Exploring a minibinder's interface with UMP-CMP kinase

An aspartate stands out at this site on UMP-CMP kinase from Plagiorchiida. It ends a largely hydrophobic strand, where arginine and asparagine side chains of an 80-residue minibinder meet its charge. The binder pairs its strands with the target's and lays helices alongside. All structures and binding effects described here are computed, not measured.

Target sequence: MKNGSIVPAKVTCGLLHQAMVDGFKHNGCTNYLIDGFPRNDDNRTCWEEEMNSKAAVRRVIVLDCPDDICVKRCMGRGLGRIDDNQETLQRRLRQFKEQCVPVIQFYEAKGLVSRIDASTSMEEMFVQLKKIVEEYRL

Starting binder: MTEIEKIFKKYPPEVYIDHEYNIVPFPVKSKSKKPVVIIIKNKYNYLYDEDDPESRKYRIKILLQLAYLLIKKYEEEENQ

Computed backbone of the complex, before any changes:
């Protein structure tokens, strides 16, 4: 609801940077997991402009799931939402492809993308995550 | 107490939940001169509104599993 409105990407980058500064102050943390940003190529461009000197993207982990399985999982949950029908979900999947795939392609060209099969169980996904952590010495 | 609970008691994750993103800091041995970021891309985040509790639980569970793996590896290296 309050999303989809325009929050300037520079504002979001500033908030992410402040969270990193705070994490360092509180715990000496220098490593961060980010989910949900960048959502599109404009976000990614802004991140590269604002954050390139402040943080290094080590890896991008893509939770890969065939669209039909995603739709079945959403519809099978029975959440009673009016927008949990197949047509609405297909439209949202097209939006994902249009908005998010260019971000993934950017990092893939840099060799930074690792994919896991998110059609599997949470336990199987954990095994896949473990392999990525070991392989790239994250 | 489970192994995950023990690890997170010693290294509590901070989860910032805002409109469109989550961030989880975790400790590593201090050899980097600037912060390192791992980005997670999840198509389920686009299938639900950002306020959907099931999507939020799923996203957080993945983030915490990854944080656990990273912290556990850090501790294993420290004990060697």
């Amino acid at each position: 609801m309050k999303n989809g409105s325009i929050v300037p990407a520079k504002v979001t980058c500033g908030l992410l940077h402040q969270a990193m500064v705070d994490g360092f102050k509180h715990n000496g943390c220098t490593n961060y997991l980010i989910d949900g940003f960048p959502r599109n190529d404009d976000n990614r461009t802004c991140w590269e402009e604002e954050m390139n000197s402040k943080a290094a993207v080590r890896r991008v982990i893509v939770l890969d799931c065939p669209d039909d399985i995603c739709v079945k999982r959403c519809m099978g949950r029975g959440l009673g939402r009016i927008d949990d029908n197949q047509e609405t979900l297909q439209r949202r999947l097209r939006q994902f492809k249009e908005q998010c795939v260019p971000v993934i392609q950017f990092y893939e060209a840099k060799g930074l993308v690792s994919r896991i099969d998110a059609s599997t169980s949470m336990e199987e996904m954990f095994v896949q995550l473990k392999k990525i952590v070991e392989e790239y010495r994250l | 107490m489970t192994e995950i609970e023990k690890i997170f008691k010693k290294y509590p994750p901070e989860v910032y939940i805002d409109h469109e993103y989550n961030i989880v800091p975790f400790p590593v041995k201090s050899k980097s001169k600037k912060p390192v970021v791992i980005i997670i891309k999840n198509k389920y985040n686009y299938l639900y509104d950002e306020d959907d509790p099931e999507s939020r639980k799923y996203r957080i569970k993945i983030l915490l599993q990854l944080a656990y793996l990273l912290i556990k590896k850090y501790e294993e290296e420290e004990n060697q």

Each round mutates the reference, the best design so far, and its mutations carry forward only if predicted binding improves. Mutated residues are always the binder's, and the residues they touch are the target's.

Round 1 puts alanine in place of Val24, glycine in place of Asp49 and tyrosine in place of Arg59. The valine rests on Leu33, while the aspartate and arginine form salt bridges with Arg92 and Asp35, respectively. Under these mutations, predicted affinity drops sharply. Alanine keeps only the backbone pairing, glycine loses contact, and tyrosine hydrogen bonds to Asp35 without balancing its charge. Lost packing and salt bridges may both contribute.

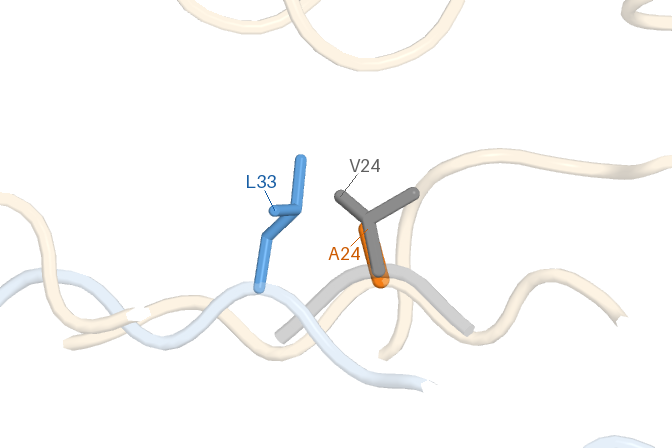
Alanine (orange) in place of Val24 (gray), with target Leu33 (blue). The close-ups each come from a single predicted structure, whose polar contacts are dashed; a bond that most other predictions lack is treated as absent in the text.

Round 2 tries alanine in place of Tyr21, lysine in place of Leu47 and proline in place of Leu66. Tyr21 touches Thr12 and Leu16, Leu47 sits among Cys70, Cys74, Leu89 and Leu93, and Leu66 meets Leu33 and Ile61. Against the reference, this variant likely loses badly. Alanine makes little contact, lysine leaves the hydrophobic patch for the like-charged Arg81, and proline may distort its helix.

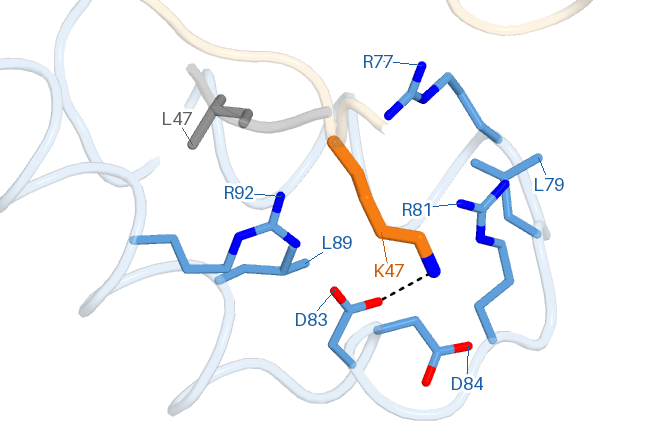
Lysine in place of Leu47, with target Leu79, Arg81 and Leu89.

Round 3 puts threonine in place of Asn42, beside target Leu63, and phenylalanine in place of the binder's own Leu63, against Leu33 and Asp35. One would expect this variant to bind more weakly. Both keep their partners and the ring adds Ile34, so these contacts do not explain the loss.

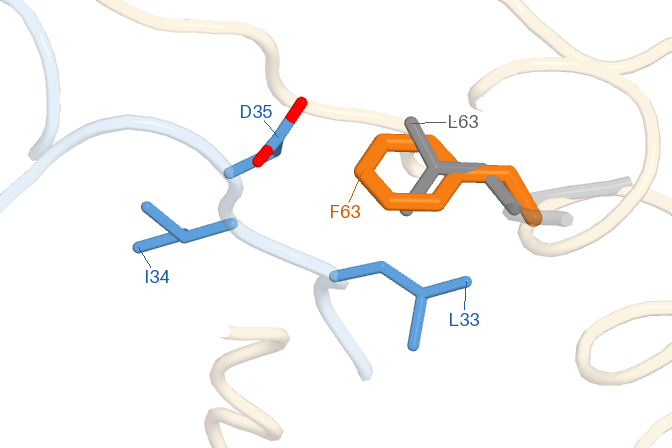
Phenylalanine in place of binder Leu63, with target Leu33, Ile34 and Asp35.

Round 4 brings aspartate in place of Glu14, arginine in place of Glu20 and serine in place of Leu69. Glu14 hydrogen bonds to Asn27, Glu20 touches Arg39, and Leu69 lies along the helix bearing Phe126 and Val133. According to the prediction, the binder becomes worse at holding the target. Aspartate and serine lose contact, and arginine leaves Arg39, perhaps through charge repulsion.

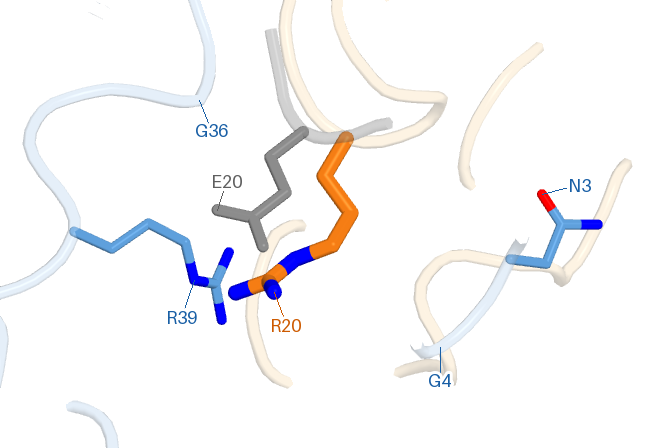
Arginine in place of Glu20, with target Gly36 and Arg39.

Round 5 tries isoleucine in place of Asn22, which hydrogen bonds to Asp35, and phenylalanine in place of both Ile39 and Leu70. Ile39, on a strand, faces Pro38, Val57, Val60 and Tyr107, while Leu70 touches Val133 and Leu138. These mutations probably improve binding greatly, and the variant becomes the reference. Phe39 additionally reaches Ile34, Phe37 and Trp47, Phe70 meets Tyr136, and Ile22 keeps the backbone pairing. A better-filled hydrophobic pocket is a plausible reason, though no mutation is tested alone.

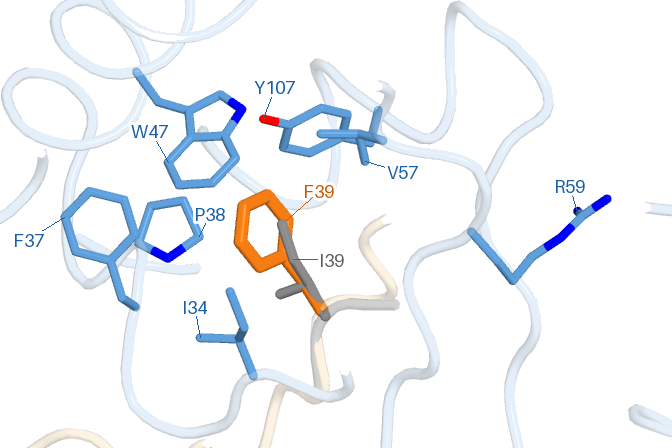
Phenylalanine in place of Ile39, with target Ile34, Phe37, Trp47 and Tyr107.

Round 6 puts arginine in place of Lys31, which grazes Leu138, and isoleucine in place of Leu47 and Leu66, whose partners include Leu89 and Ile61, respectively. Under these mutations, predicted affinity holds steady. Arginine gains a backbone bond to Leu138 but nears the positive Arg137. The isoleucines lose Leu89 and Ile61, yet their remaining packing apparently suffices.

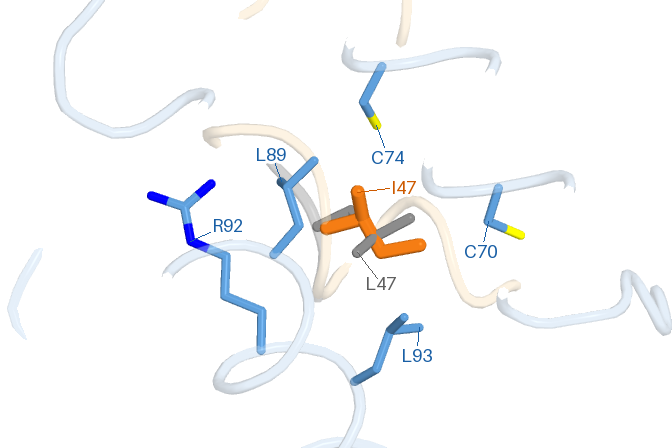
Isoleucine in place of Leu47, with target Cys70, Cys74 and Leu93.

Round 7 tests leucine in place of Phe39 in the Trp47 pocket, with aspartate in place of Tyr68 and glutamate in place of Leu69, both against Phe126. Compared with the reference, this variant likely loses on binding. Leucine misses Phe37 and Trp47, aspartate loses contact, and glutamate retains only Val133. An underfilled pocket and charges beside a hydrophobic surface could both hurt.

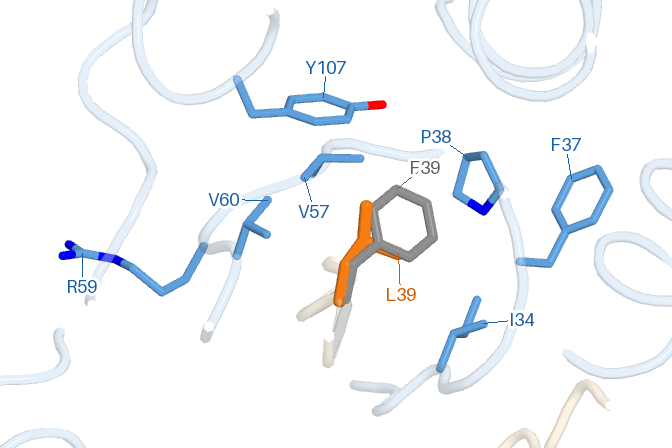
Leucine in place of Phe39, with target Ile34, Phe37 and Tyr107.

Round 8 puts arginine in place of Lys41, phenylalanine in place of Tyr48 and isoleucine in place of Leu66. Lys41 hydrogen bonds to the backbone of Pro38, Tyr48 touches Cys74 and Arg77, and Leu66 meets Ile61. One would expect this variant to bind about as tightly. Arginine preserves the Pro38 bond and adds packing, possibly offsetting phenylalanine's loss of Cys74 and isoleucine's loss of Ile61.

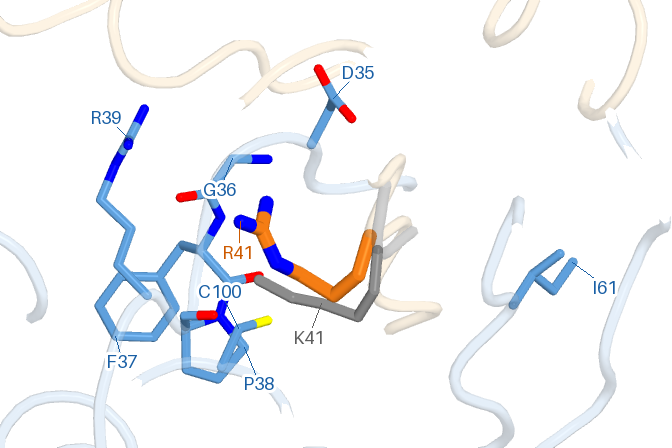
Arginine in place of Lys41, with target Pro38, Arg39 and Cys100.

Round 9 tries glutamate in place of Lys41, by Pro38 and Ile104, and tyrosine in place of Leu47, in the Cys70 patch. The prediction makes the binder no better or worse at holding the target. Tyrosine keeps the hydrophobic partners. Glutamate loses Pro38 but stays paired with the backbone of Ile61 and Leu63, suggesting that strand pairing matters more here than charge.

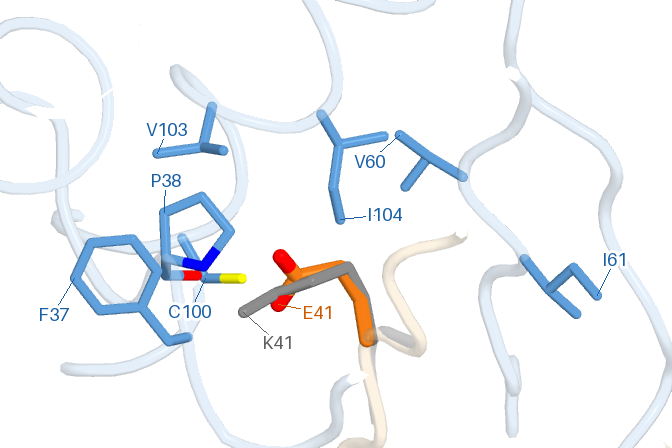
Glutamate in place of Lys41, with target Pro38, Ile61 and Ile104.

Round 10 brings arginine in place of Tyr16, methionine in place of Pro35 and isoleucine in place of Lys73. Tyr16 has no stable partner, Pro35 touches Met20 and Tyr32, and Lys73 hydrogen bonds to the backbone around Glu134. These mutations probably make no difference to binding. Arginine's salt bridge with Asp22 and methionine's backbone bond with Lys54 may balance the lysine's lost bonds.

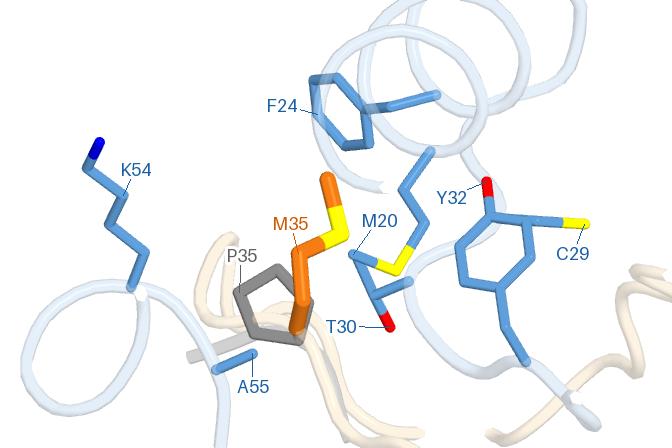
Methionine in place of Pro35, with target Met20, Tyr32 and Lys54.

Round 11 puts tryptophan in place of both Ile23 and Asp49, and isoleucine in place of Lys43. Ile23 touches Leu16 and Ile34, while Lys43 and Asp49 form salt bridges with Asp67 and Arg92, respectively. Under these mutations, computed affinity stays about level. Both bridges vanish, but Trp23 reaches Ala19 and Ile43 finds Val62 and Cys100, so new packing may compensate.

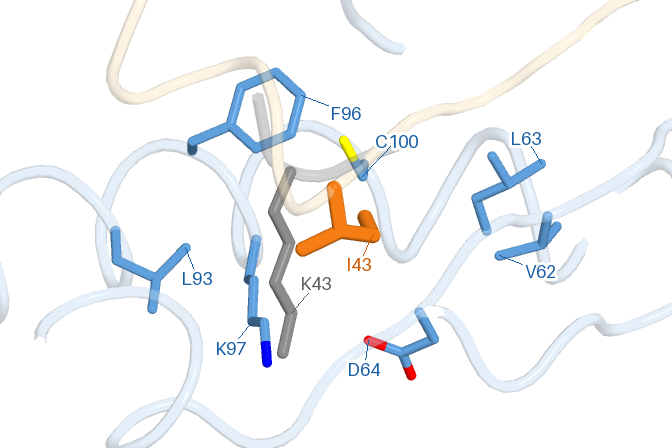
Isoleucine in place of Lys43, with target Val62, Phe96 and Cys100.

Round 12 tests leucine in place of Ile22, backbone-paired with Asp35, and isoleucine in place of Tyr68, against Phe126. Against the reference, the pair likely loses on binding. Leucine keeps the pairing, whereas isoleucine loses Phe126. That is an uncertain explanation, since the same contact disappears in round 10 without a predicted penalty.

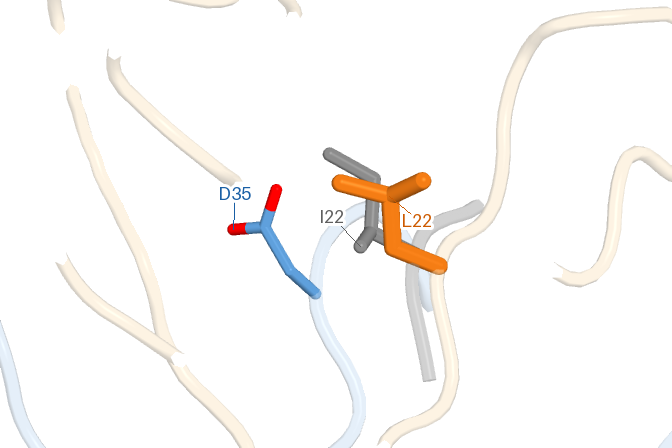
Leucine in place of Ile22, with target Asp35.

Round 13 tries valine in place of Pro25, against Cys29 and Tyr32, and phenylalanine in place of both Lys34, by Asn52 and Lys54, and Leu47, in the Cys70 patch. One would expect binding to be just as tight. Valine keeps its partners, Phe34 trades a hydrogen bond for contact with Ser53, and Phe47 still covers much of the patch, so the packing seems equivalent.

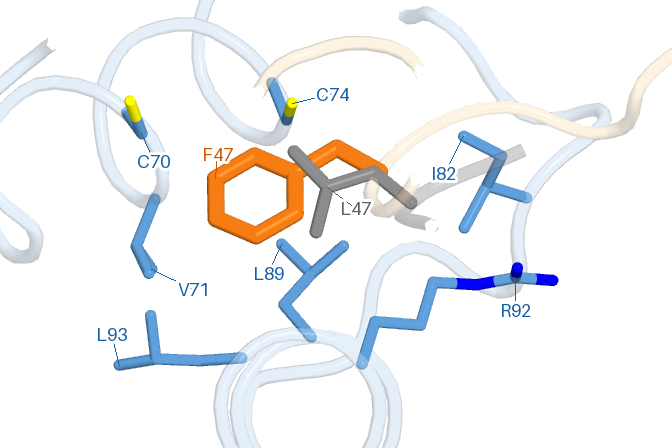
Phenylalanine in place of Leu47, with target Cys70, Cys74 and Leu93.

Round 14 puts glycine in place of Pro25, on the strand by Cys29 and Tyr32, and proline in place of Glu50, a loop residue without a lasting partner. According to the prediction, the binder becomes better at holding the target, and this variant is the new reference. Glycine only brushes the old partners and proline grazes Arg81, so direct contacts explain little. The backbone may settle differently, since binder Pro12 and Glu14 gain contact with Asn27 and Gly23.

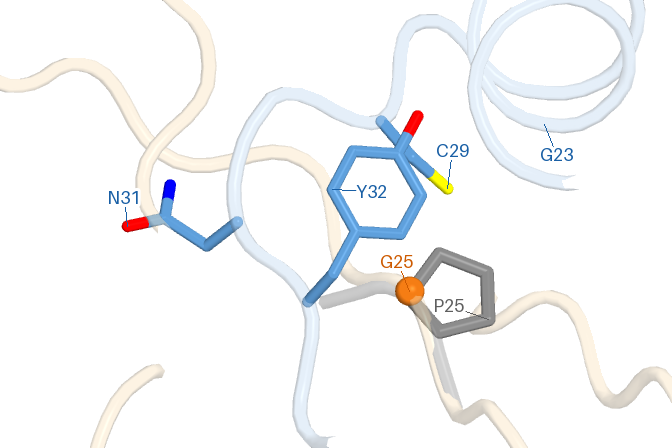
Glycine in place of Pro25, with target Gly23, Cys29 and Tyr32.

Round 15 brings isoleucine in place of Lys41, tyrosine in place of Glu54 and glycine in place of Leu69. Lys41 meets Pro38 and Ile104, Glu54 skims Leu79, and Leu69 touches Leu129, Lys130 and Val133. These mutations probably leave binding unchanged. Isoleucine keeps the strand pairing, tyrosine settles on Leu79, and glycine gives up nearly all contact. Either the leucine is dispensable or the other mutations compensate.

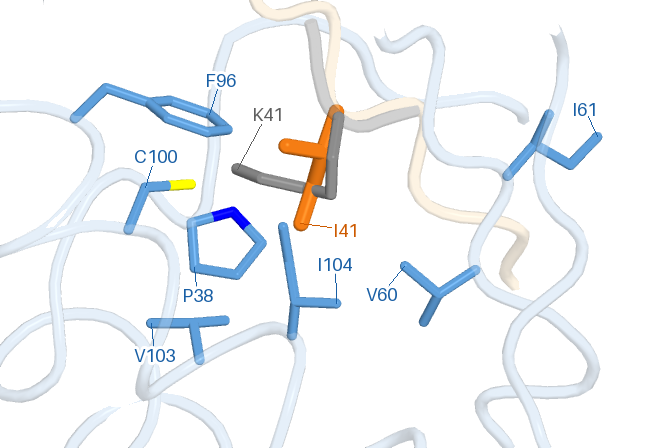
Isoleucine in place of Lys41, with target Val60, Cys100 and Ile104.

Round 16 tests arginine in place of Lys34, by Asn52 and Ala55, and glutamine in place of Phe70, against Val133, Tyr136 and Leu138. Under this pair, modelled affinity holds steady. Arginine adds a hydrogen bond to the backbone of Ala55 and glutamine loses Tyr136, suggesting that the ring is not essential.

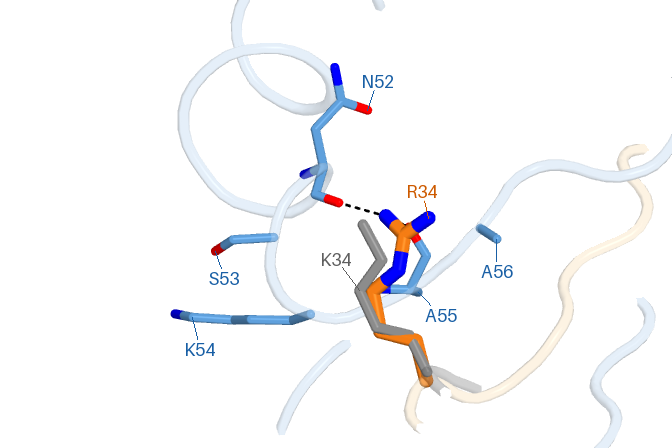
Arginine in place of Lys34, with target Asn52, Lys54 and Ala55.

Round 17 puts glycine in place of Ile38, a strand residue against Leu33, Arg59, Ile61 and Tyr136, and phenylalanine in place of Tyr48, against Cys74 and Leu79. Against the reference, this variant likely ties. Phenylalanine keeps its partners and adds a backbone bond to Arg81. Glycine retains only the strand pairing, and the contacts do not explain why its lost packing costs so little.

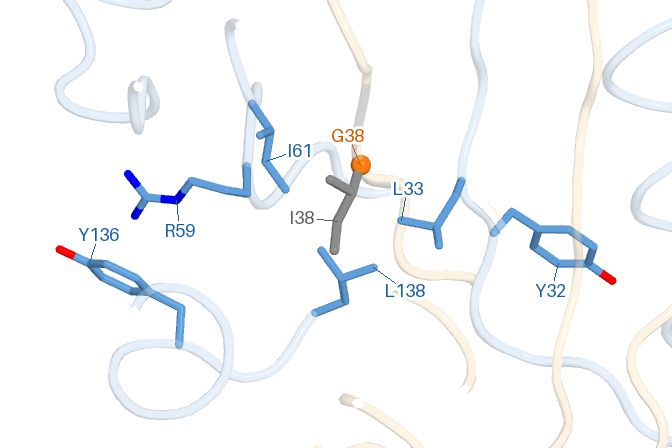
Glycine in place of Ile38, with target Leu33, Arg59, Ile61 and Tyr136.

The best design comes from round 14. It carries Ile22, Gly25, Phe39, Pro50 and Phe70, has a confidently modelled interface, and is predicted to bind far better than the start.

Final binder: MTEIEKIFKKYPPEVYIDHEYIIVGFPVKSKSKKPVVIFIKNKYNYLYDPDDPESRKYRIKILLQLAYLFIKKYEEEENQ

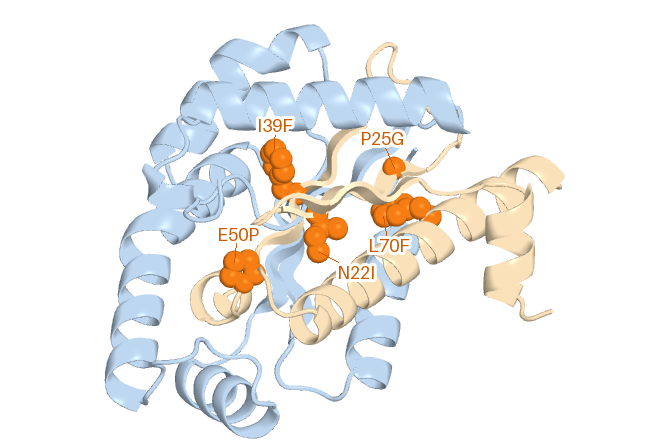
The final complex, with the target pale blue, the binder pale orange and side chains that differ from the start as orange spheres.

The predictions favor a binder that keeps its backbone pairing with the target through positions 22 to 26 and 36 to 41. On that frame they favor phenylalanine at binder position 39, reaching target Phe37 and Trp47, and glycine at 25 together with proline at 50. Position 47 suits a sizable hydrophobic side chain, aliphatic or aromatic. Position 41 accepts either charge or none, and 34 and 70 also allow variety.

The favored designs retain binder Glu20 and Arg59 opposite target Arg39 and Asp35, along with binder Tyr21, Val24, Leu63 and Tyr68. The predictions argue against proline at helical position 66, lysine at 47, arginine at 20, and acidic residues at 68 and 69 beside the target's hydrophobic helix face. Because every round combines mutations, each of these preferences remains an inference.